# A nanobody against UPF0102 protein DCX01_04480

## The starting interface

The starting design is a nanobody (VHH) that lies across a helix and the neighbouring strand of UPF0102 protein DCX01_04480, from Bacteroidota.

Target: MPPQRIRTSLKSYVVHPKSTNNVSQHKQQLGKEGEEIATAHLIKEKYKILARNYRSGRAEIDIVAMKDDLIIIVEVKTRETDKYGNPEESVGTGKINMLAQGAEDFMLDKDLHNNVRYDIISIIKNQYKTDVHHLIDAFWPGLY

Starting binder: EVQLVESGGGLVQAGGSLRLSCVASGITLNSRLMAWYRQPPGNERDWVATIYKSYILYADSVKGRFTVSRDNAKNTLYLQMNSLEPEDTATYYCWDVRLMIWGQGTLVTVSS

A model of the two together, with the target as the first chain:
Amino acid sequence: MPPQRIRTSLKSYVVHPKSTNNVSQHKQQLGKEGEEIATAHLIKEKYKILARNYRSGRAEIDIVAMKDDLIIIVEVKTRETDKYGNPEESVGTGKINMLAQGAEDFMLDKDLHNNVRYDIISIIKNQYKTDVHHLIDAFWPGLY
Amino acid sequence: EVQLVESGGGLVQAGGSLRLSCVASGITLNSRLMAWYRQPPGNERDWVATIYKSYILYADSVKGRFTVSRDNAKNTLYLQMNSLEPEDTATYYCWDVRLMIWGQGTLVTVSS
Repeated sequence: MPPQRIRTSLKSYVVHPKSTNNVSQHKQQLGKEGEEIATAHLIKEKYKILARNYRSGRAEIDIVAMKDDLIIIVEVKTRETDKYGNPEESVGTGKINMLAQGAEDFMLDKDLHNNVRYDIISIIKNQYKTDVHHLIDAFWPGLY
Repeated sequence: EVQLVESGGGLVQAGGSLRLSCVASGITLNSRLMAWYRQPPGNERDWVATIYKSYILYADSVKGRFTVSRDNAKNTLYLQMNSLEPEDTATYYCWDVRLMIWGQGTLVTVSS
């Protein structure tokens, strides 16, 4: 996903909203479809789905799943092309910290004591294909 | 209140066919992520198939024999089961993945 869009104090440029609104709505819809496809993949791979779109404070977790007594926090990334490679399969430090806080909150809320693993599911979806790439143990919350 | 009600189970000879139905109320099935599971007697629930729009996945054990489909006008999810085997004997459930809601199940017994 290209990080070219800047949303700052340039409010007067928001008046070109039709093209911008269509792109934002398309990306939002693509993200929602990606989450459904990721969930279907996890179910096929024998994961138990514990929660979708879990929110606690500022944290938002796309999918919380379980397999082999492990709690898996899943971040889903969806795009229409595979041209951009590896950068779209990583998570920034601020997001990692928020996901770790959300995971802790989820574990406390459910009185769970399992070990936690963080995965990325990267999806390429367009009119020609749907490709699912599951990055197991993709990142590790730490001193962030 | 959201409810899922499965039907169409029964006793069938090996090699036979059945079509299961899952009628939803309180939600519209159109474009929802839905799944079929089965629970053989004395065992845990096993995943059978998942459908999201035209994206459909099957468990290896049923691939080629079972087909999932949806009738949006009737708000109904179907599982067409062909070439049934005794190991397909189970209570079959439909599952709304987002709401984490099961139906009551419908029993399928396949005799040899």

Numbering runs sequentially along each chain and follows no antibody scheme. Every structure is predicted, and every effect comes from rating the modelled interface, not from measurement.

The target helix presents E33, E36, I37, T39, A40, I43 and K44. The binder covers it with L33 from CDR1, framework W47, and T50, Y52, Y55 and L57 from CDR2, while its K53 forms a salt bridge with target E33. In CDR3, V97 meets target I43, R98 pairs with target E36 near target R52, and M100 rests on the target strand at I49 and L50.

## CDR2 against the helix

What happens when the binder's CDR2 tyrosine becomes asparagine, in Y52N?

The result is a large predicted loss. Y52 lies against target E33, E36 and I37, whereas the variant cannot be placed reliably. A small polar amide probably cannot cover the surface that the ring does.

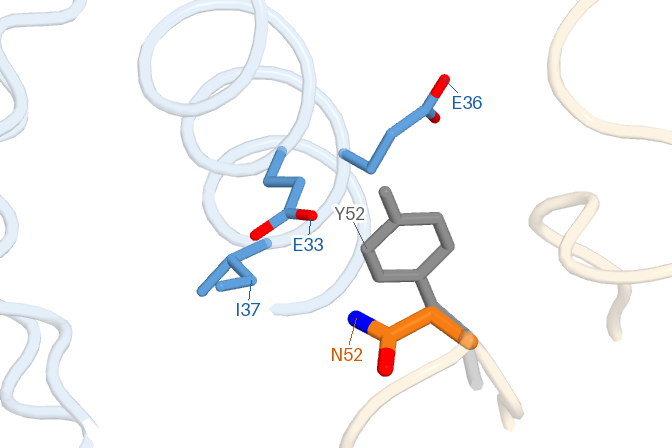
Y52N laid onto the earlier pose, with the old side chain gray, the new one orange, and target E33, E36 and I37 blue. In every panel, a dashed line is a polar contact in that particular model; the text goes by what most predictions agree on, which may be fewer bonds.

How does an aromatic ring fare further along CDR2, in L57F?

This swap is predicted to weaken binding. Leucine contacts target A40 and K44, and with phenylalanine the binding pose becomes uncertain. The rigid ring may be too bulky for that space.

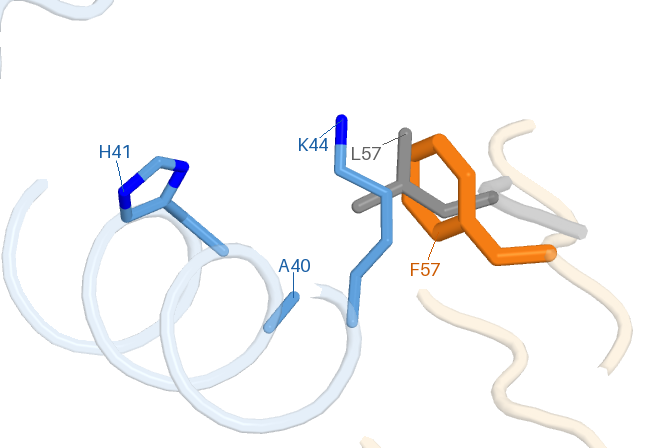
L57F beside target A40, H41 and K44.

What does T50I do, replacing a CDR2 threonine with isoleucine?

It brings a predicted gain and is carried forward in the current lead. Threonine reaches only target A40, while isoleucine also reaches I43 and K44. Nearby, binder D46 gains a salt bridge to target K46, and binder W47 a hydrogen bond to the backbone of target K44. A larger, nonpolar side chain plausibly suits this patch of alanine, isoleucine and lysine's hydrocarbon stem.

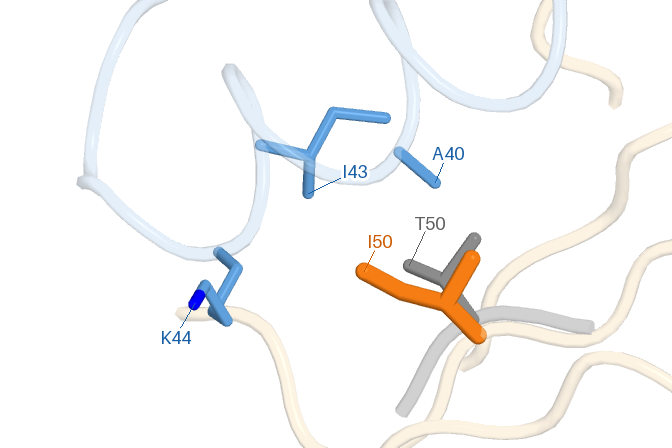
T50I beside target A40, I43 and K44.

## The three loops across helix and strand

What follows from Y55F/R98M, which removes a CDR2 hydroxyl and a CDR3 charge?

The pair gives a predicted loss. Y55 sits against target I37, A40 and T130, but F55 only grazes the first two. M98 gives up arginine's salt bridge to target E36 and hydrogen bond to target N53, and binder L57 leaves target A40. These losses may outweigh any relief of repulsion from target R52, though either swap could be responsible.

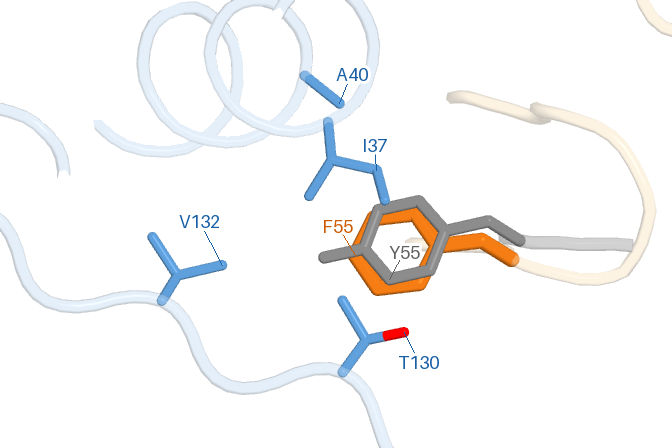
Y55F with target I37, A40, T130 and V132.

How do two hydrophobic exchanges in CDR1 and CDR3, L33M/M100I, compare with the current lead?

They are predicted to weaken binding greatly. Beforehand, L33 contacts target E36 and T39, and M100 lies along target I49, L50 and A51. Afterwards there is no dependable pose to inspect. Shape seems to matter as well as hydrophobicity, but the trial cannot say at which position.

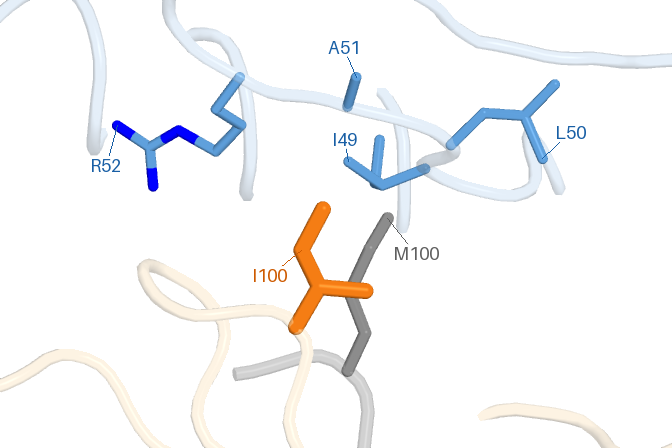
M100I with target I49, L50, A51 and R52.

What is the effect of a positive charge in CDR1, through L33R?

A large predicted loss follows. Leucine's fit against target E36 and T39 gives way to an unresolved pose. Although the helix carries several glutamates, this spot may need compact packing that a long, charged side chain cannot supply.

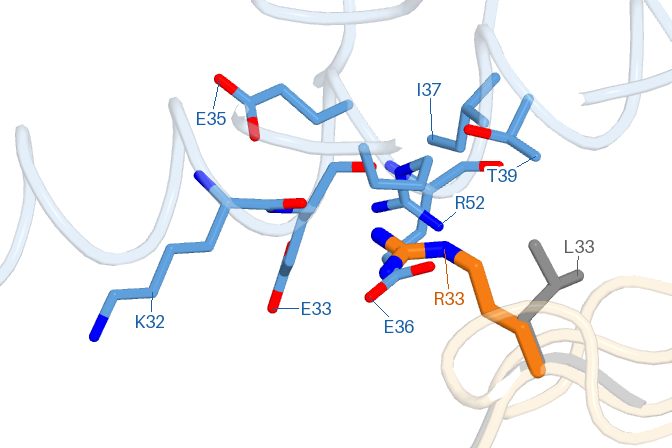
L33R laid onto the earlier pose, among target residues including E33, E35, E36, T39 and R52.

What about L33N/V97M, with an amide in CDR1 and a longer side chain in CDR3?

Here too the predicted loss is large. In the current lead, L33 meets target E36 and T39, and V97 meets target I43; the variant has no trustworthy placement. Every trial replacing L33 so far fares badly, suggesting that leucine matters, although V97M may share the blame.

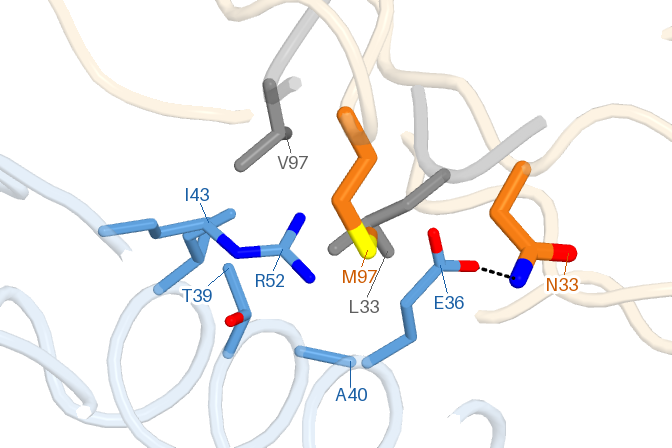
L33N/V97M with target E36, T39, A40, I43 and R52.

## CDR2 and CDR3 on either side of the helix

How does a smaller ring perform in CDR2, with Y52H?

It is predicted to weaken binding sharply. Of tyrosine's target partners E33, E36 and I37, histidine keeps only E36. Binder Y55 also loses target I37 and T130, and binder W47 loses its hydrogen bond to target K44. A smaller, more polar ring apparently cannot keep the loop seated.

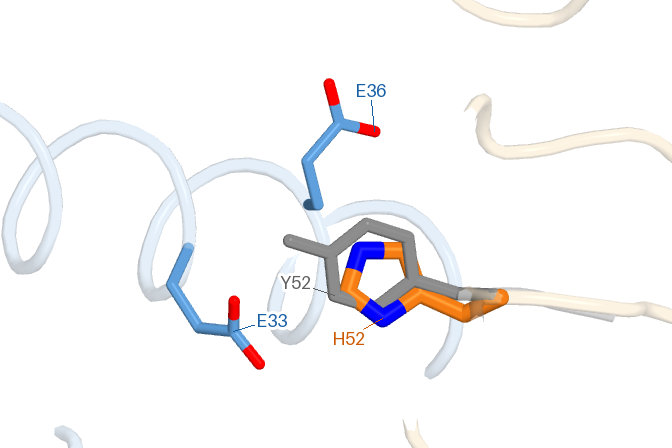
Y52H near target E33 and E36, with the old binder laid onto the new pose.

What comes of shrinking two CDR3 side chains, in W95S/R98K?

The outcome is a predicted loss. W95 brushes target I43, while serine finds no lasting partner. Lysine retains the charge but lacks arginine's salt bridge to target E36 and hydrogen bond to target N53. Binder W47 again loses its bond to target K44. Charge alone does not preserve these contacts, though the missing tryptophan may also count.

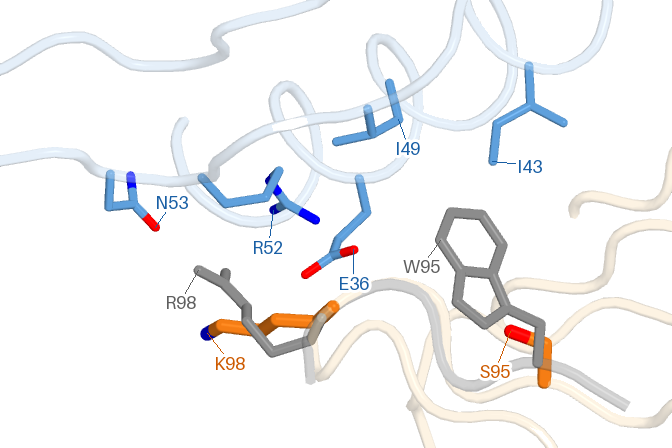
W95S/R98K with target E36, I43, I49, R52 and N53.

Where does Y55F/M100R, spanning CDR2 and CDR3, leave the design?

It produces a large predicted loss. This time F55 keeps tyrosine's contacts with target I37, A40 and T130. R100 trades methionine's packing along target I49, L50 and A51 for a hydrogen bond to the I49 backbone, and binder R98 loses its bond to target N53. Charge on a nonpolar patch is the likelier cause, but it is not tested alone.

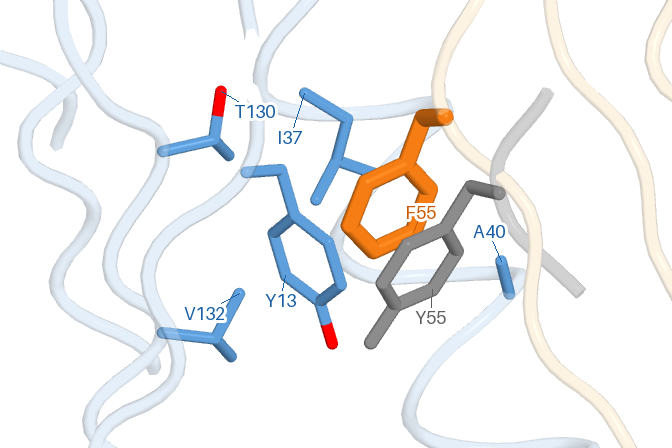
Y55F with target Y13, I37, A40, T130 and V132.

What results from I50M/W95Y, a flexible chain in CDR2 and a smaller ring in CDR3?

The combination is predicted to weaken binding. M50 contacts target A40, I43 and K44 just as isoleucine does, while Y95 loses tryptophan's light touch on target I43. Binder L33 gains target A40, but binder D46 parts from target K46, and binder W47 loses its bond to target K44. The cost may lie in those framework contacts, through either swap.

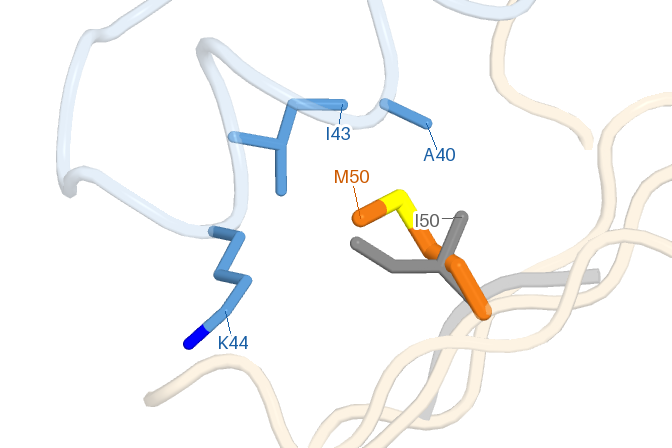
I50M beside target A40, I43 and K44.

How does a branched hydrophobic residue compare with the CDR2 ring, in Y52I?

The predicted loss is large. Isoleucine contacts target A40 in place of E33, E36 and I37, and binder Y55 comes away from target I37, A40 and T130. Taken with asparagine and histidine, this suggests that the position needs tyrosine's broad surface.

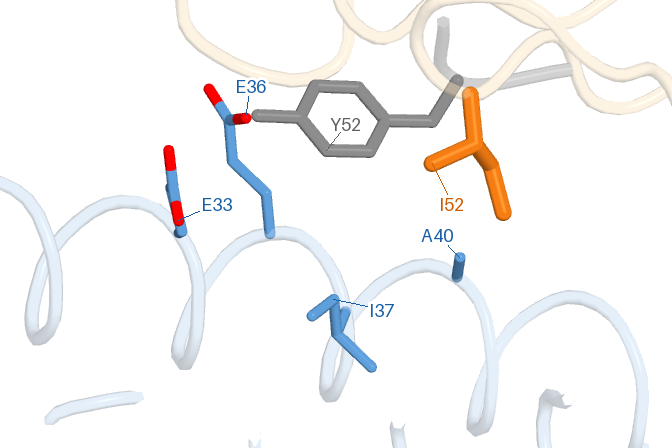
Y52I with target E33, E36, I37 and A40.

## CDR3 beside the strand

What happens when CDR3 takes serine and leucine, in R98S/M100L?

The pair is predicted to strengthen binding, and both swaps join T50I in the current lead. Serine hydrogen-bonds to target E36 without putting a positive charge beside target R52. L100 contacts target I49, A51 and R52, and the backbone of binder V97 gains a hydrogen bond to that arginine. A closer CDR3 fit may outweigh binder Y55 losing its packing against target I37, A40 and T130. Neither swap can be credited alone.

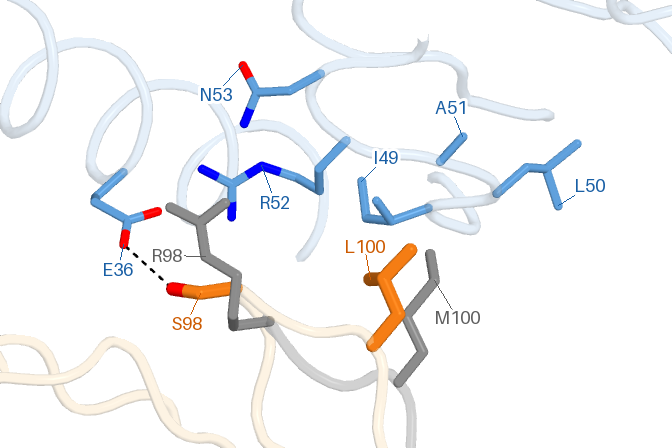
R98S/M100L with target E36, I49, L50, A51, R52 and N53.

What if arginine returns to CDR3 alongside a tyrosine, in W95Y/S98R?

Predicted binding is about unchanged, so the current lead stays. R98 restores the salt bridge to target E36, and binder I50 regains target K44. However, Y95 only skims target I49, where W95 now rests against both I43 and I49, and binder L100 loses target R52. These changes may cancel, so arginine at 98 is not clearly harmful.

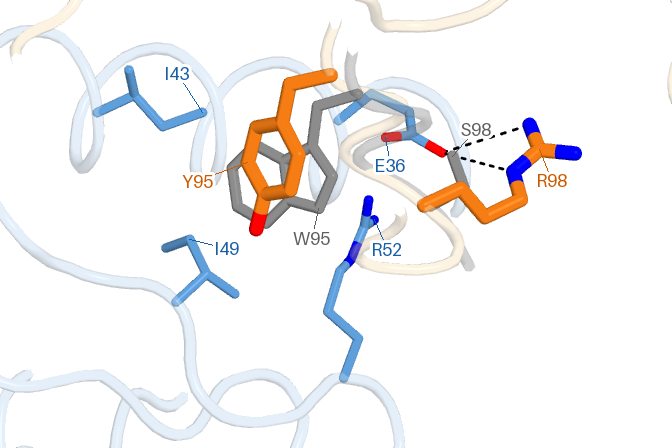
W95Y/S98R with target E36, I43, I49 and R52.

## The outer edge of CDR2

How does the design respond to a polar residue in CDR2, with L57N?

The swap is roughly neutral in prediction and is not kept. Asparagine lies against target K44 as leucine does, suggesting that this position need not be hydrophobic.

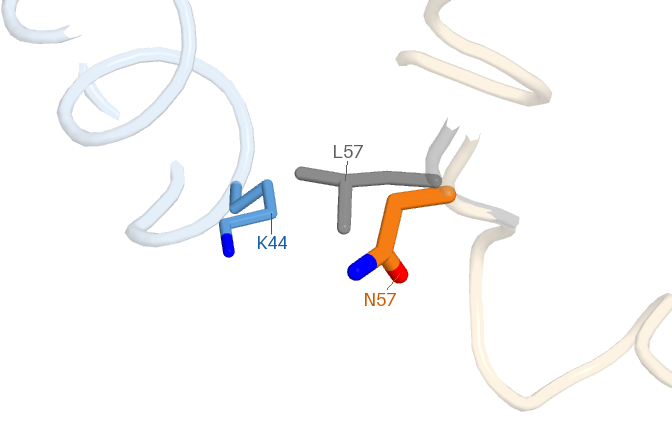
L57N beside target K44.

What do two smaller, polar CDR2 residues bring, in Y55Q/L57S?

They bring a predicted gain and enter the current lead. By now Y55 only grazes target A40, and glutamine has no steady partner. Serine touches target K44 more lightly than leucine does. Meanwhile binder I50 gains target K44, and binder Y52 loses target E33. Less bulk may let the centre settle, but the contacts do not clearly explain the gain or separate the swaps.

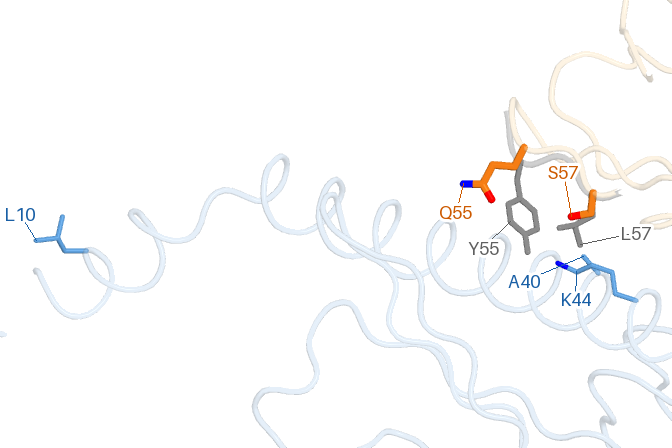
Y55Q/L57S with target L10, A40 and K44.

## The whole interface

The best design overall carries T50I/Y55Q/L57S/R98S/M100L. It shows a large predicted gain over the start, with a confidently modelled interface.

Final binder: EVQLVESGGGLVQAGGSLRLSCVASGITLNSRLMAWYRQPPGNERDWVAIIYKSQISYADSVKGRFTVSRDNAKNTLYLQMNSLEPEDTATYYCWDVSLLIWGQGTLVTVSS

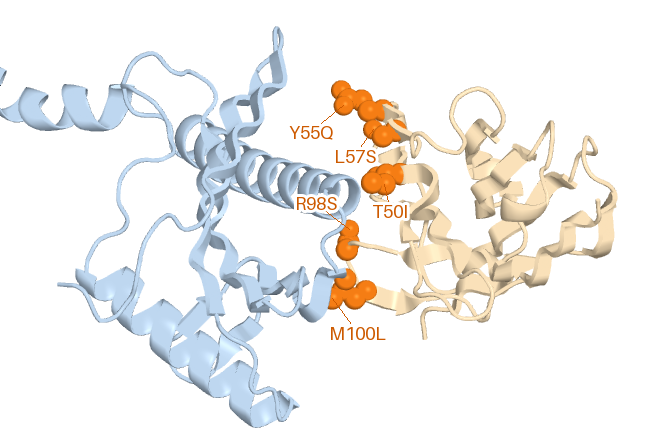
The final complex, with the target pale blue, the binder pale orange, and side chains that differ from the start as orange spheres.

Along the helix, the predictions favor binder leucine at 33 against target E36 and T39, tyrosine at 52 over target E36 and I37, and isoleucine at 50 against target I43 and K44. Binder Y37, W47, W95 and V97 complete a hydrophobic cluster around target I43. Salt bridges flank it, joining binder K53, D46 and E44 to target E33, K46 and K48 respectively, though no trial swaps those residues.

Beside the strand, they favor a nonpolar leucine at binder 100, together with a partner for target E36 at binder 98, such as serine. Binder positions 55 and 57 can be smaller and polar once that CDR3 arrangement is present.

They argue against replacing binder L33, shrinking Y52 or placing phenylalanine at 57 and, less certainly, against a positive charge at 100.